The binder covers a long, largely hydrophobic surface, edged with polar residues, on the helices of the oxygen sensor histidine kinase NreB from Spirosomataceae.

Target sequence: MRTQKVQDKIARDLHDDVGSTLSSIAILTQVAKNQLANSPEKTQTLLNQISENAQEMLDNMSDIVWTNKTLNDNFEQLIIRMQEFTAKMLEPQNIEYQFNADESLKTIKWSSQKYYDFYMIFKEAINNVAKYAEAKTLTINLLKHQNLLILSIKDNGKGFDLHQQKMGNGIINMKKRAEQLKGFFSISSEIGSGTEIEVKIPISS

The starting design is a 76-residue minibinder with two helices: HKSPYEIELDRLGERFDRAFSDLARAVEAQIRKARDGKRKRLLERMLRSTRDNQALVKRLVEIFKAIIRELLRQSQ

Predicted starting complex, target first:
Amino acid sequence: MRTQKVQDKIARDLHDDVGSTLSSIAILTQVAKNQLANSPEKTQTLLNQISENAQEMLDNMSDIVWTNKTLNDNFEQLIIRMQEFTAKMLEPQNIEYQFNADESLKTIKWSSQKYYDFYMIFKEAINNVAKYAEAKTLTINLLKHQNLLILSIKDNGKGFDLHQQKMGNGIINMKKRAEQLKGFFSISSEIGSGTEIEVKIPISS
Amino acid sequence: HKSPYEIELDRLGERFDRAFSDLARAVEAQIRKARDGKRKRLLERMLRSTRDNQALVKRLVEIFKAIIRELLRQSQ
Repeated sequence: MRTQKVQDKIARDLHDDVGSTLSSIAILTQVAKNQLANSPEKTQTLLNQISENAQEMLDNMSDIVWTNKTLNDNFEQLIIRMQEFTAKMLEPQNIEYQFNADESLKTIKWSSQKYYDFYMIFKEAINNVAKYAEAKTLTINLLKHQNLLILSIKDNGKGFDLHQQKMGNGIINMKKRAEQLKGFFSISSEIGSGTEIEVKIPISS
Repeated sequence: HKSPYEIELDRLGERFDRAFSDLARAVEAQIRKARDGKRKRLLERMLRSTRDNQALVKRLVEIFKAIIRELLRQSQ
């Protein structure tokens, strides 16, 4: 049985994310109308951007529906979803990857919130590799050690100097979600040596 | 009763529908004024794109409302 407070937070967070994007679409539509008389090519470009943003949101909503539906079965379905997302994001960019997962993880059963928060950490990490790493290879390890699930994602990209750069919103969000899972988030990076993130989550709790 | 989130999404959905309808009418007006076949074809493509976007966003809002309703129902 889930607490009402946890489900209300999920609904609020989802509403805030989607509401912000929908508000942006409304603004872009008005800009497209304002450009029509003088720059119909700009209006068409804005319409293309609106279509792309809306389709991306529909794809993201299928993830939310899926995580909400699969919650009584096992961790295996989450692993399959993670593998599908990895292929979708990295194969078009010709990034070679390995995805390794312990067989023992298949029996884990988590709440909807725990699946969602963990999957969102994973998606953000893969997005960062696709967008910023300039990597040719990526290794994903999903391991069970005692009562911990350990996710590591290591790329061979350009890296960055952690001491000279502020953390981006994506890294802050991953850390926050790991803390909500009562886990630990770490990141290591060195210019020329790629980036590795590691997330440790208690399996039971 | 509708949740506050669903009420806000209904209002946003109406804003979208009006904005796309206004744009479509503006494009239709330009089609009627167009004397150049190339410009007319561009505007006709734009009208289809506007209607497709309107339908897509309407569908998105309805799916999102359904997801929110289900999440809040499960919290009981």

All structures and binding changes here are computed predictions, unconfirmed by measurement. Each step edits the parent, the best design so far, and edits carry forward only where stated. Residues belong to the binder unless marked as the target's.

## Step 1

Q: How is predicted binding affected by arginine in place of Gln74?

A: It isn't, really. Near the end of helix 2, glutamine has no steady partner. Arginine hydrogen-bonds to the backbone of target Asn68, without evident benefit.

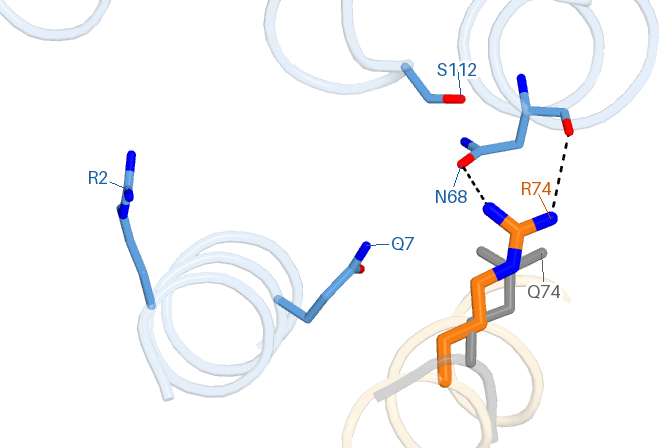
Arginine (orange) in place of Gln74 (gray), with target Gln7 and Asn68 (blue). Throughout, dashed lines are the polar contacts of just the one model drawn; the text follows the consensus of the predictions, so the two can differ.

## Step 2

Q: With tryptophan in place of Gln30, isoleucine in place of Arg45 and glutamine in place of Thr50, is predicted binding stronger or weaker?

A: Much weaker. In the parent, Gln30 rests on target Leu36, while Arg45 and Thr50 graze target Gln44 and Leu47. The variant cannot be placed reliably, so the cause stays open.

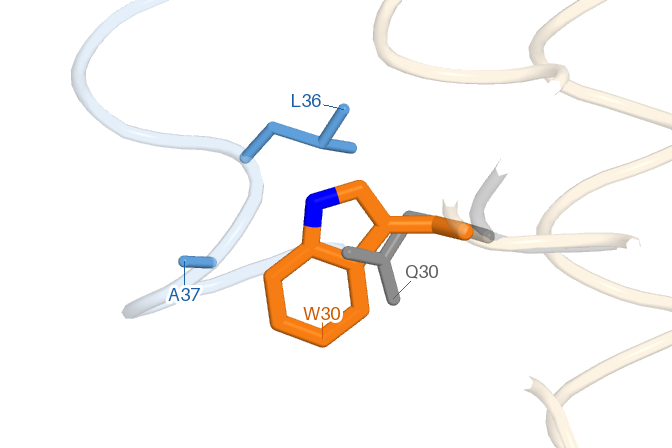
Tryptophan in place of Gln30, with target Leu36 and Ala37.

## Step 3

Q: Do tryptophan in place of Phe16, valine in place of Arg39 and glutamine in place of Leu71 make a better or worse predicted binder?

A: A worse binder. The parent's Phe16 lies against target Leu22, Ile25 and Ala26, Leu71 meets target Ile10, and Arg39 skims target Ala37 and Pro40. Disturbing two hydrophobic patches may be costly, but the new arrangement is too uncertain to tell.

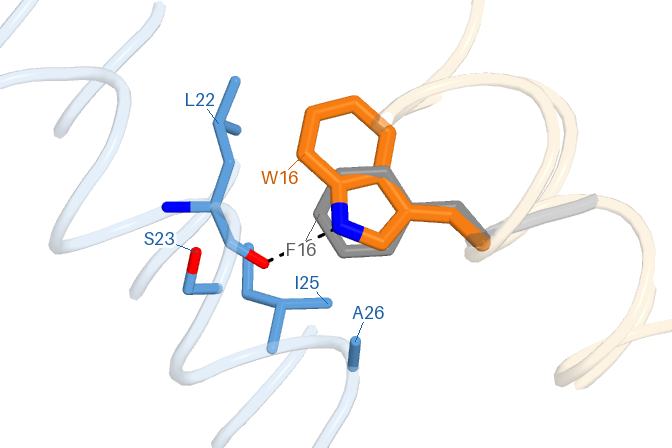
Tryptophan in place of Phe16, with target Leu22, Ile25 and Ala26.

## Step 4

Q: What is the predicted effect of lysine in place of Leu56?

A: Neutral. Lysine keeps leucine's contacts with target Ala54 and Leu58 and hydrogen-bonds to target Ser51 and Gln55. Its hydrocarbon stem probably stands in for leucine.

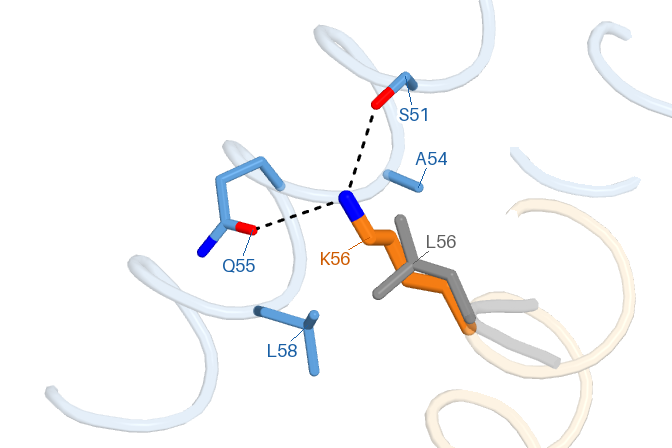
Lysine in place of Leu56, with target Ser51, Ala54, Gln55 and Leu58.

## Step 5

Q: Is binding modelled as tighter or looser with asparagine in place of Met46?

A: Much tighter, and this becomes the parent. Early in helix 2, methionine touches target Leu36, Pro40 and Thr43. Asparagine sits against target Thr43 and Leu47 and hydrogen-bonds to target Gln44 and the backbone of target Pro40. Arg39 also bonds to the backbone of target Ala37. A shorter side chain probably fits better here, and the hydrogen bonds may help.

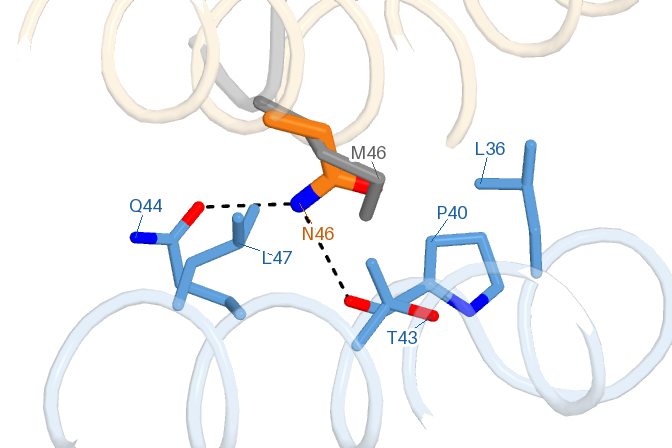
Asparagine in place of Met46, with target Pro40, Thr43, Gln44 and Leu47.

## Step 6

Q: Is leucine in place of Phe16 predicted to be beneficial, detrimental or neutral?

A: Beneficial, and it carries forward. Like the ring, leucine covers target Leu22, Ile25 and Ala26. Leu23, Ala26 and Val57 gain contacts with target Thr29, Lys33 and Ile25 respectively, suggesting that less bulk on helix 1 lets the binder settle closer.

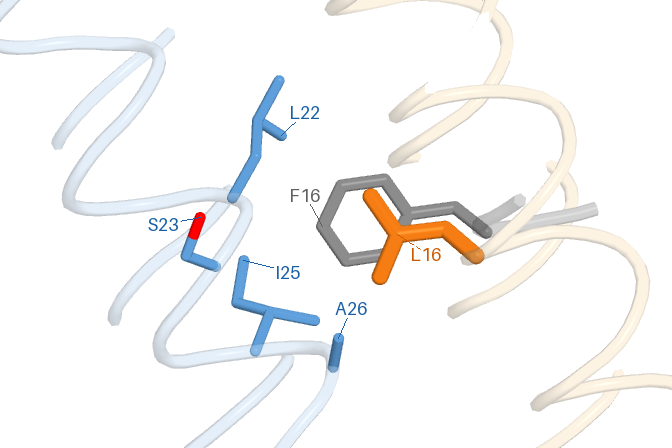
Leucine in place of Phe16, with target Leu22, Ile25 and Ala26.

## Step 7

Q: How does tyrosine in place of Thr50 affect computed binding?

A: Very negatively. Threonine only brushes target Leu47, whereas tyrosine presses against it. However, Tyr5, Phe20 and Ala26 lose contacts, so the large ring may wedge helix 1 away from the target.

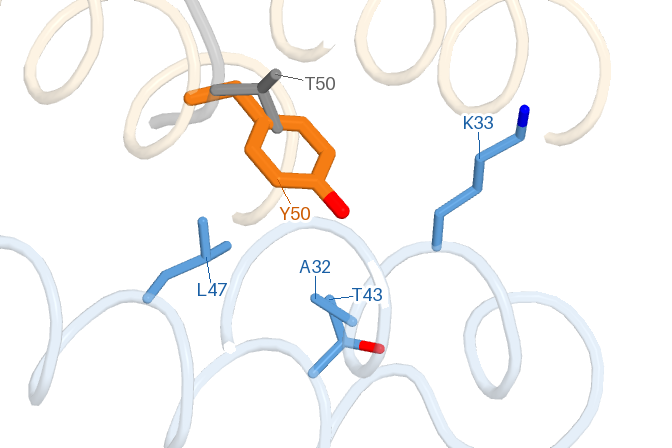
Tyrosine in place of Thr50, with target Ala32, Thr43 and Leu47.

## Step 8

Q: Is binding expected to be stronger or weaker with threonine in place of Ile68?

A: Neither; about equal. Isoleucine touches target Ala11, while the smaller, polar threonine finds no lasting partner. That contact appears dispensable.

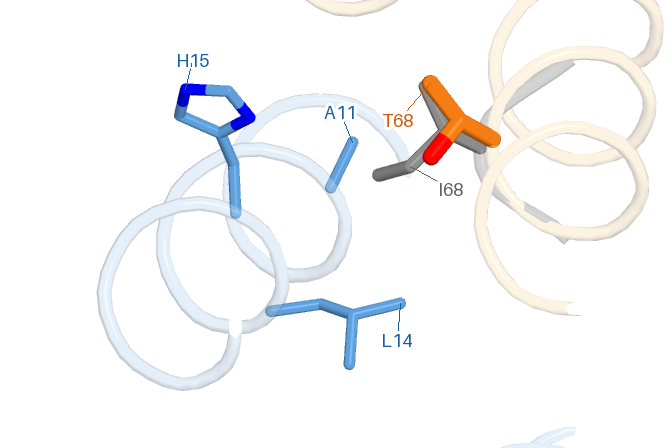
Threonine in place of Ile68, with target Ala11, Leu14 and His15.

## Step 9

Q: Would leucine in place of Asn53, glutamate in place of Leu60 and phenylalanine in place of Leu71 give a better or worse predicted binder?

A: A worse binder. Position 53 loses its hydrogen bond to the backbone of target Leu47. Position 60 keeps target Leu58 but loses target Ala54, Met57 and Met61, and position 71 keeps target Ile10 but loses target Ala11. The missing bond and a charge on a hydrophobic patch are plausible causes, though neither is isolated.

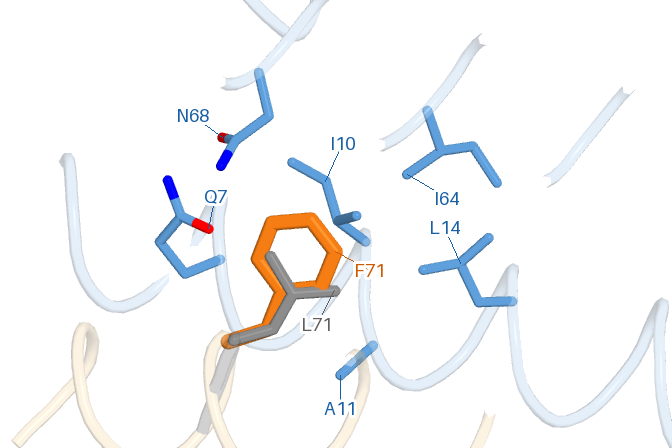
Phenylalanine in place of Leu71, with target Ile10, Ala11 and Leu14.

## Step 10

Q: What is the computed effect of valine in place of Tyr5, leucine in place of Asn53 and glutamate in place of Leu56?

A: Negative. Valine retains target His15 but no longer reaches target Arg12. Leu53 again lacks the bond to target Leu47, and Glu56 largely gives up the packing against target Ala54 and Leu58. Any of these losses could contribute.

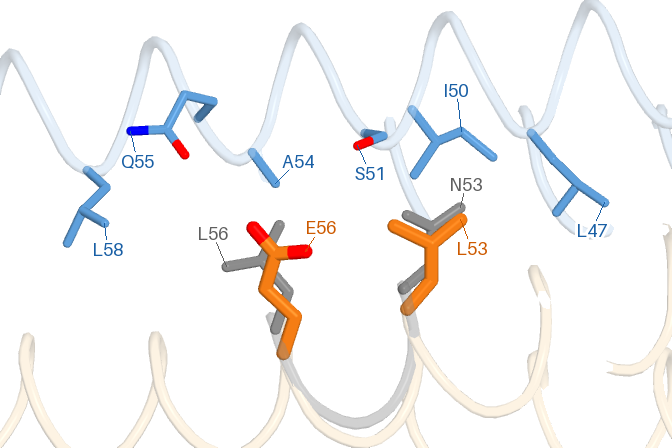
Leucine in place of Asn53 and glutamate in place of Leu56, with target Leu47, Ser51, Ala54 and Leu58.

## Step 11

Q: Tighter or looser predicted binding with glutamate in place of Gln30?

A: Neither, really. These similarly shaped side chains both lie against target Leu36 and Ala37, and this end of helix 1 seems to tolerate the charge.

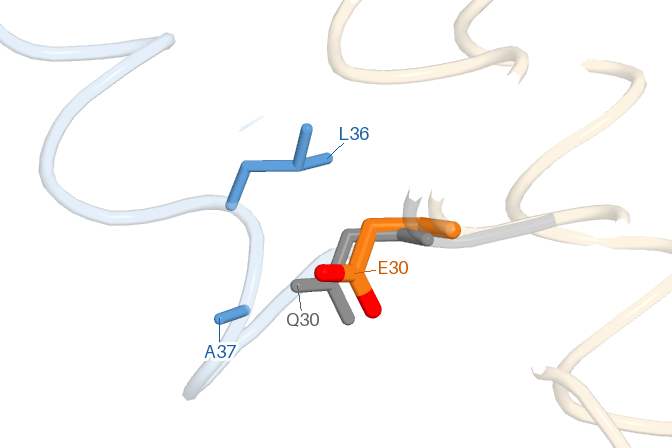
Glutamate in place of Gln30, with target Leu36 and Ala37.

## Step 12

Q: Which label fits the prediction for aspartate in place of Glu8: beneficial, detrimental or neutral?

A: Neutral. The shorter acid rests against target His15 and preserves the hydrogen bond to it, which probably explains the tie.

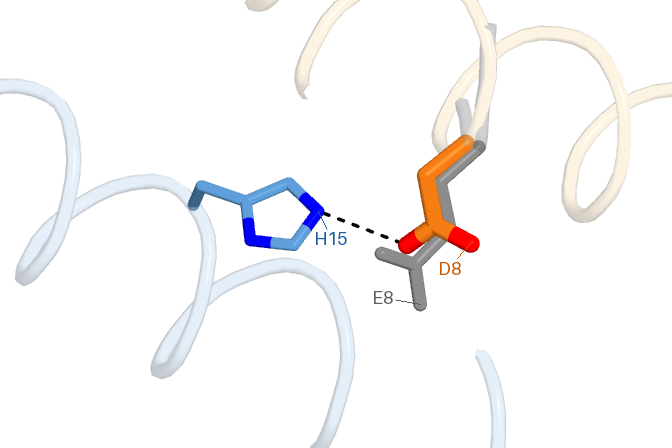
Aspartate in place of Glu8, with target His15.

## Step 13

Q: How is modelled binding affected by glutamine in place of Leu12?

A: Hardly at all. Leucine skims target Gly19 and Ser23, whereas glutamine leans on target Leu22. Leu72 meanwhile loses target Ala11, perhaps offsetting the gain.

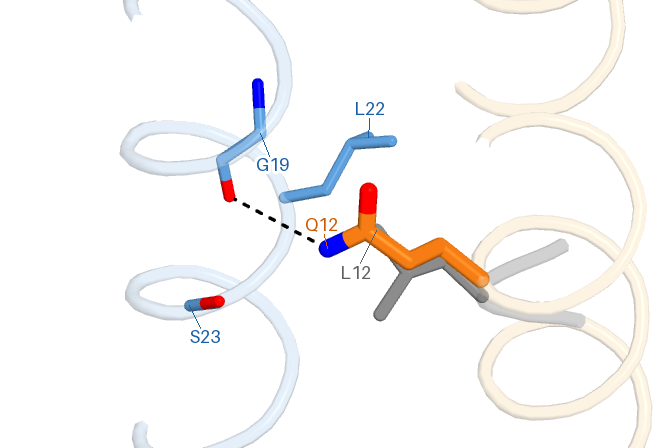
Glutamine in place of Leu12, with target Gly19, Leu22 and Ser23.

## Step 14

Q: Stronger or weaker: which describes predicted binding with leucine in place of Ile68?

A: Neither; about equal. Both hydrophobic isomers touch target Ala11. Ser75 loses a hydrogen bond to target Asp8 at no apparent cost.

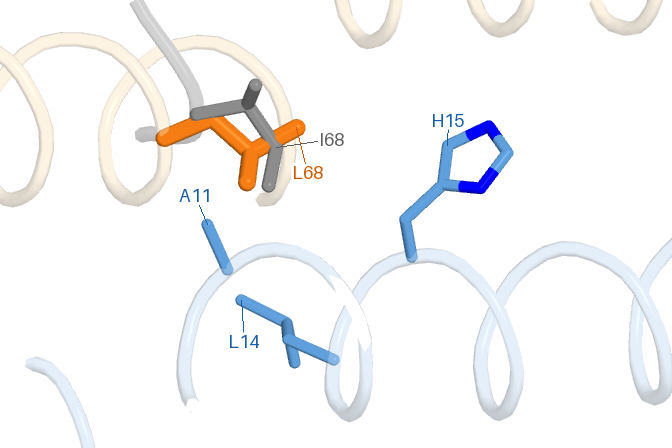
Leucine in place of Ile68, with target Ala11, Leu14 and His15.

## Step 15

Q: Is a better or worse binder expected from leucine in place of Asn46, alanine in place of Phe64 and methionine in place of Ile68?

A: Neither; it stays comparable. Leu46 touches target Pro40, Thr43 and Gln44 without asparagine's hydrogen bonds, hinting that fit matters there. Ala64 keeps target Val18 and Met61 but releases target Leu14 and His15, which Met68 takes up. The edits may compensate for one another.

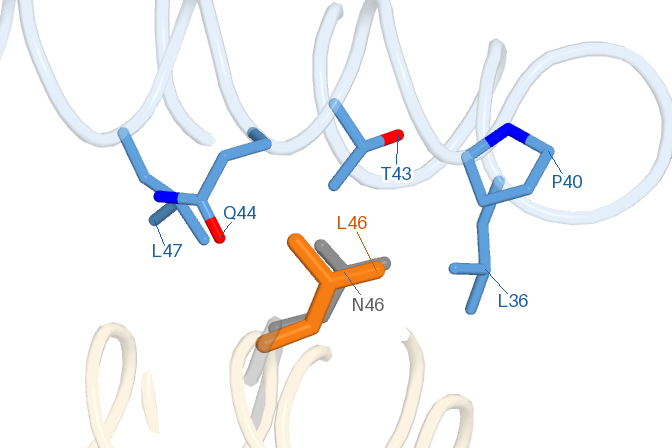
Leucine in place of Asn46, with target Pro40, Thr43 and Gln44.

## Step 16

Q: What is the modelled effect of serine in place of Leu60?

A: Neutral. Leucine spans target Ala54, Met57, Leu58 and Met61, while serine reaches only target Leu58. The contacts don't explain why this loss is tolerated.

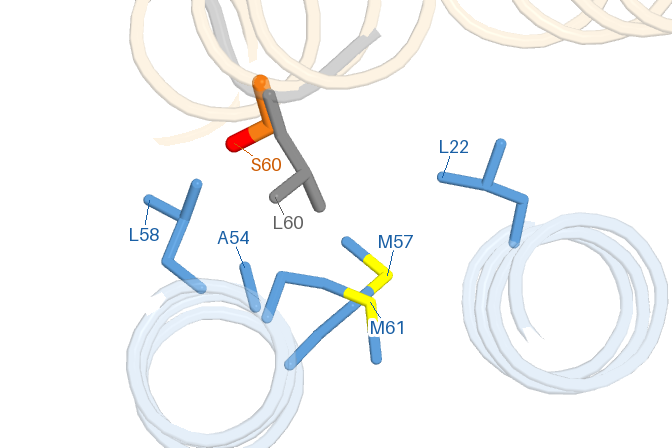
Serine in place of Leu60, with target Ala54, Met57, Leu58 and Met61.

## Step 17

Q: Is computed binding tighter or looser with glutamine in place of Leu12, methionine in place of Leu60 and alanine in place of Phe64?

A: Tighter, and all three carry forward. Gln12 gains contact with target Leu22 and hydrogen-bonds to the backbone of target Gly19. Flexible Met60 trades target Met61 for target Thr21 and Leu22, bridging two target helices, while Ala64 gives up target Leu14 and His15. Removing the ring may make room for methionine. Gln12 was neutral alone, and no single edit can take the credit.

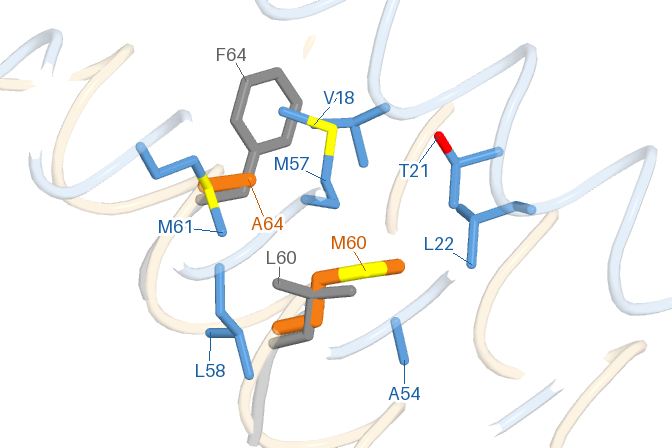
Methionine in place of Leu60 and alanine in place of Phe64, with target Val18, Thr21, Leu22 and Met61.

## Step 18

Q: Are leucine's and methionine's replacements here, phenylalanine in place of Leu16, glutamate in place of Met60 and tyrosine in place of Leu71, predicted to be beneficial, detrimental or neutral?

A: Detrimental, taken together. Phe16 keeps leucine's partners, and Tyr71 trades target Ala11 for target Asn68. Glu60 loses target Thr21 and Leu22 and sits among hydrophobic side chains, while Gln12 loses its hydrogen bond. Both the charge and the restored ring at position 16 may contribute.

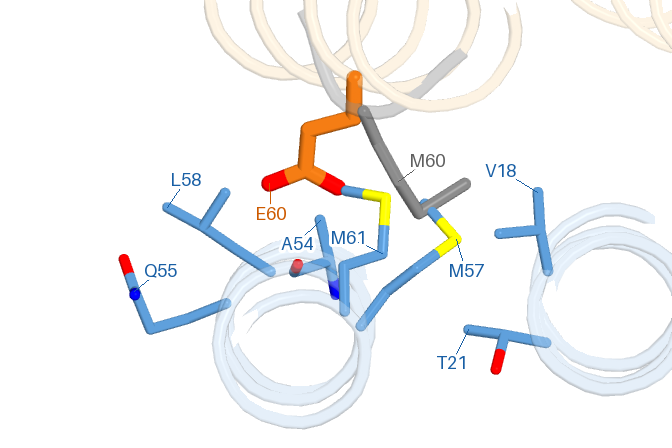
Glutamate in place of Met60, with target Thr21, Met57, Leu58 and Met61.

## The resulting design

The best design in the series comes from step 17 and is predicted to bind far better than the start: HKSPYEIELDRQGERLDRAFSDLARAVEAQIRKARDGKRKRLLERNLRSTRDNQALVKRMVEIAKAIIRELLRQSQ

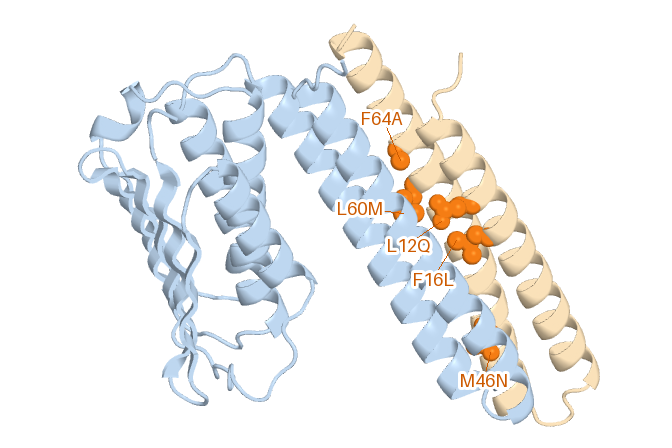
The final complex, with the target pale blue, the binder pale orange and side chains that differ from the start as orange spheres.

The predictions favor a hydrophobic core of moderate bulk. On helix 1, Leu16, Phe20, Leu23 and Val27 cover the target from Leu22 to Leu36, with leucine preferred over phenylalanine at position 16. On helix 2, flexible Met60 and small Ala64 are favored as a set with helix 1's Gln12.

They also favor compact polar side chains that reach the target's backbone: asparagine at position 46, though leucine is tolerated there in one combination, and probably asparagine at 53. Positions 8, 30, 56, 68 and 74 accept the single edits tried, without gain.

The predictions argue against methionine at 46 and tyrosine at 50. Glutamate at 60 and leucine at 53 also look best avoided, although that evidence comes only from combined edits.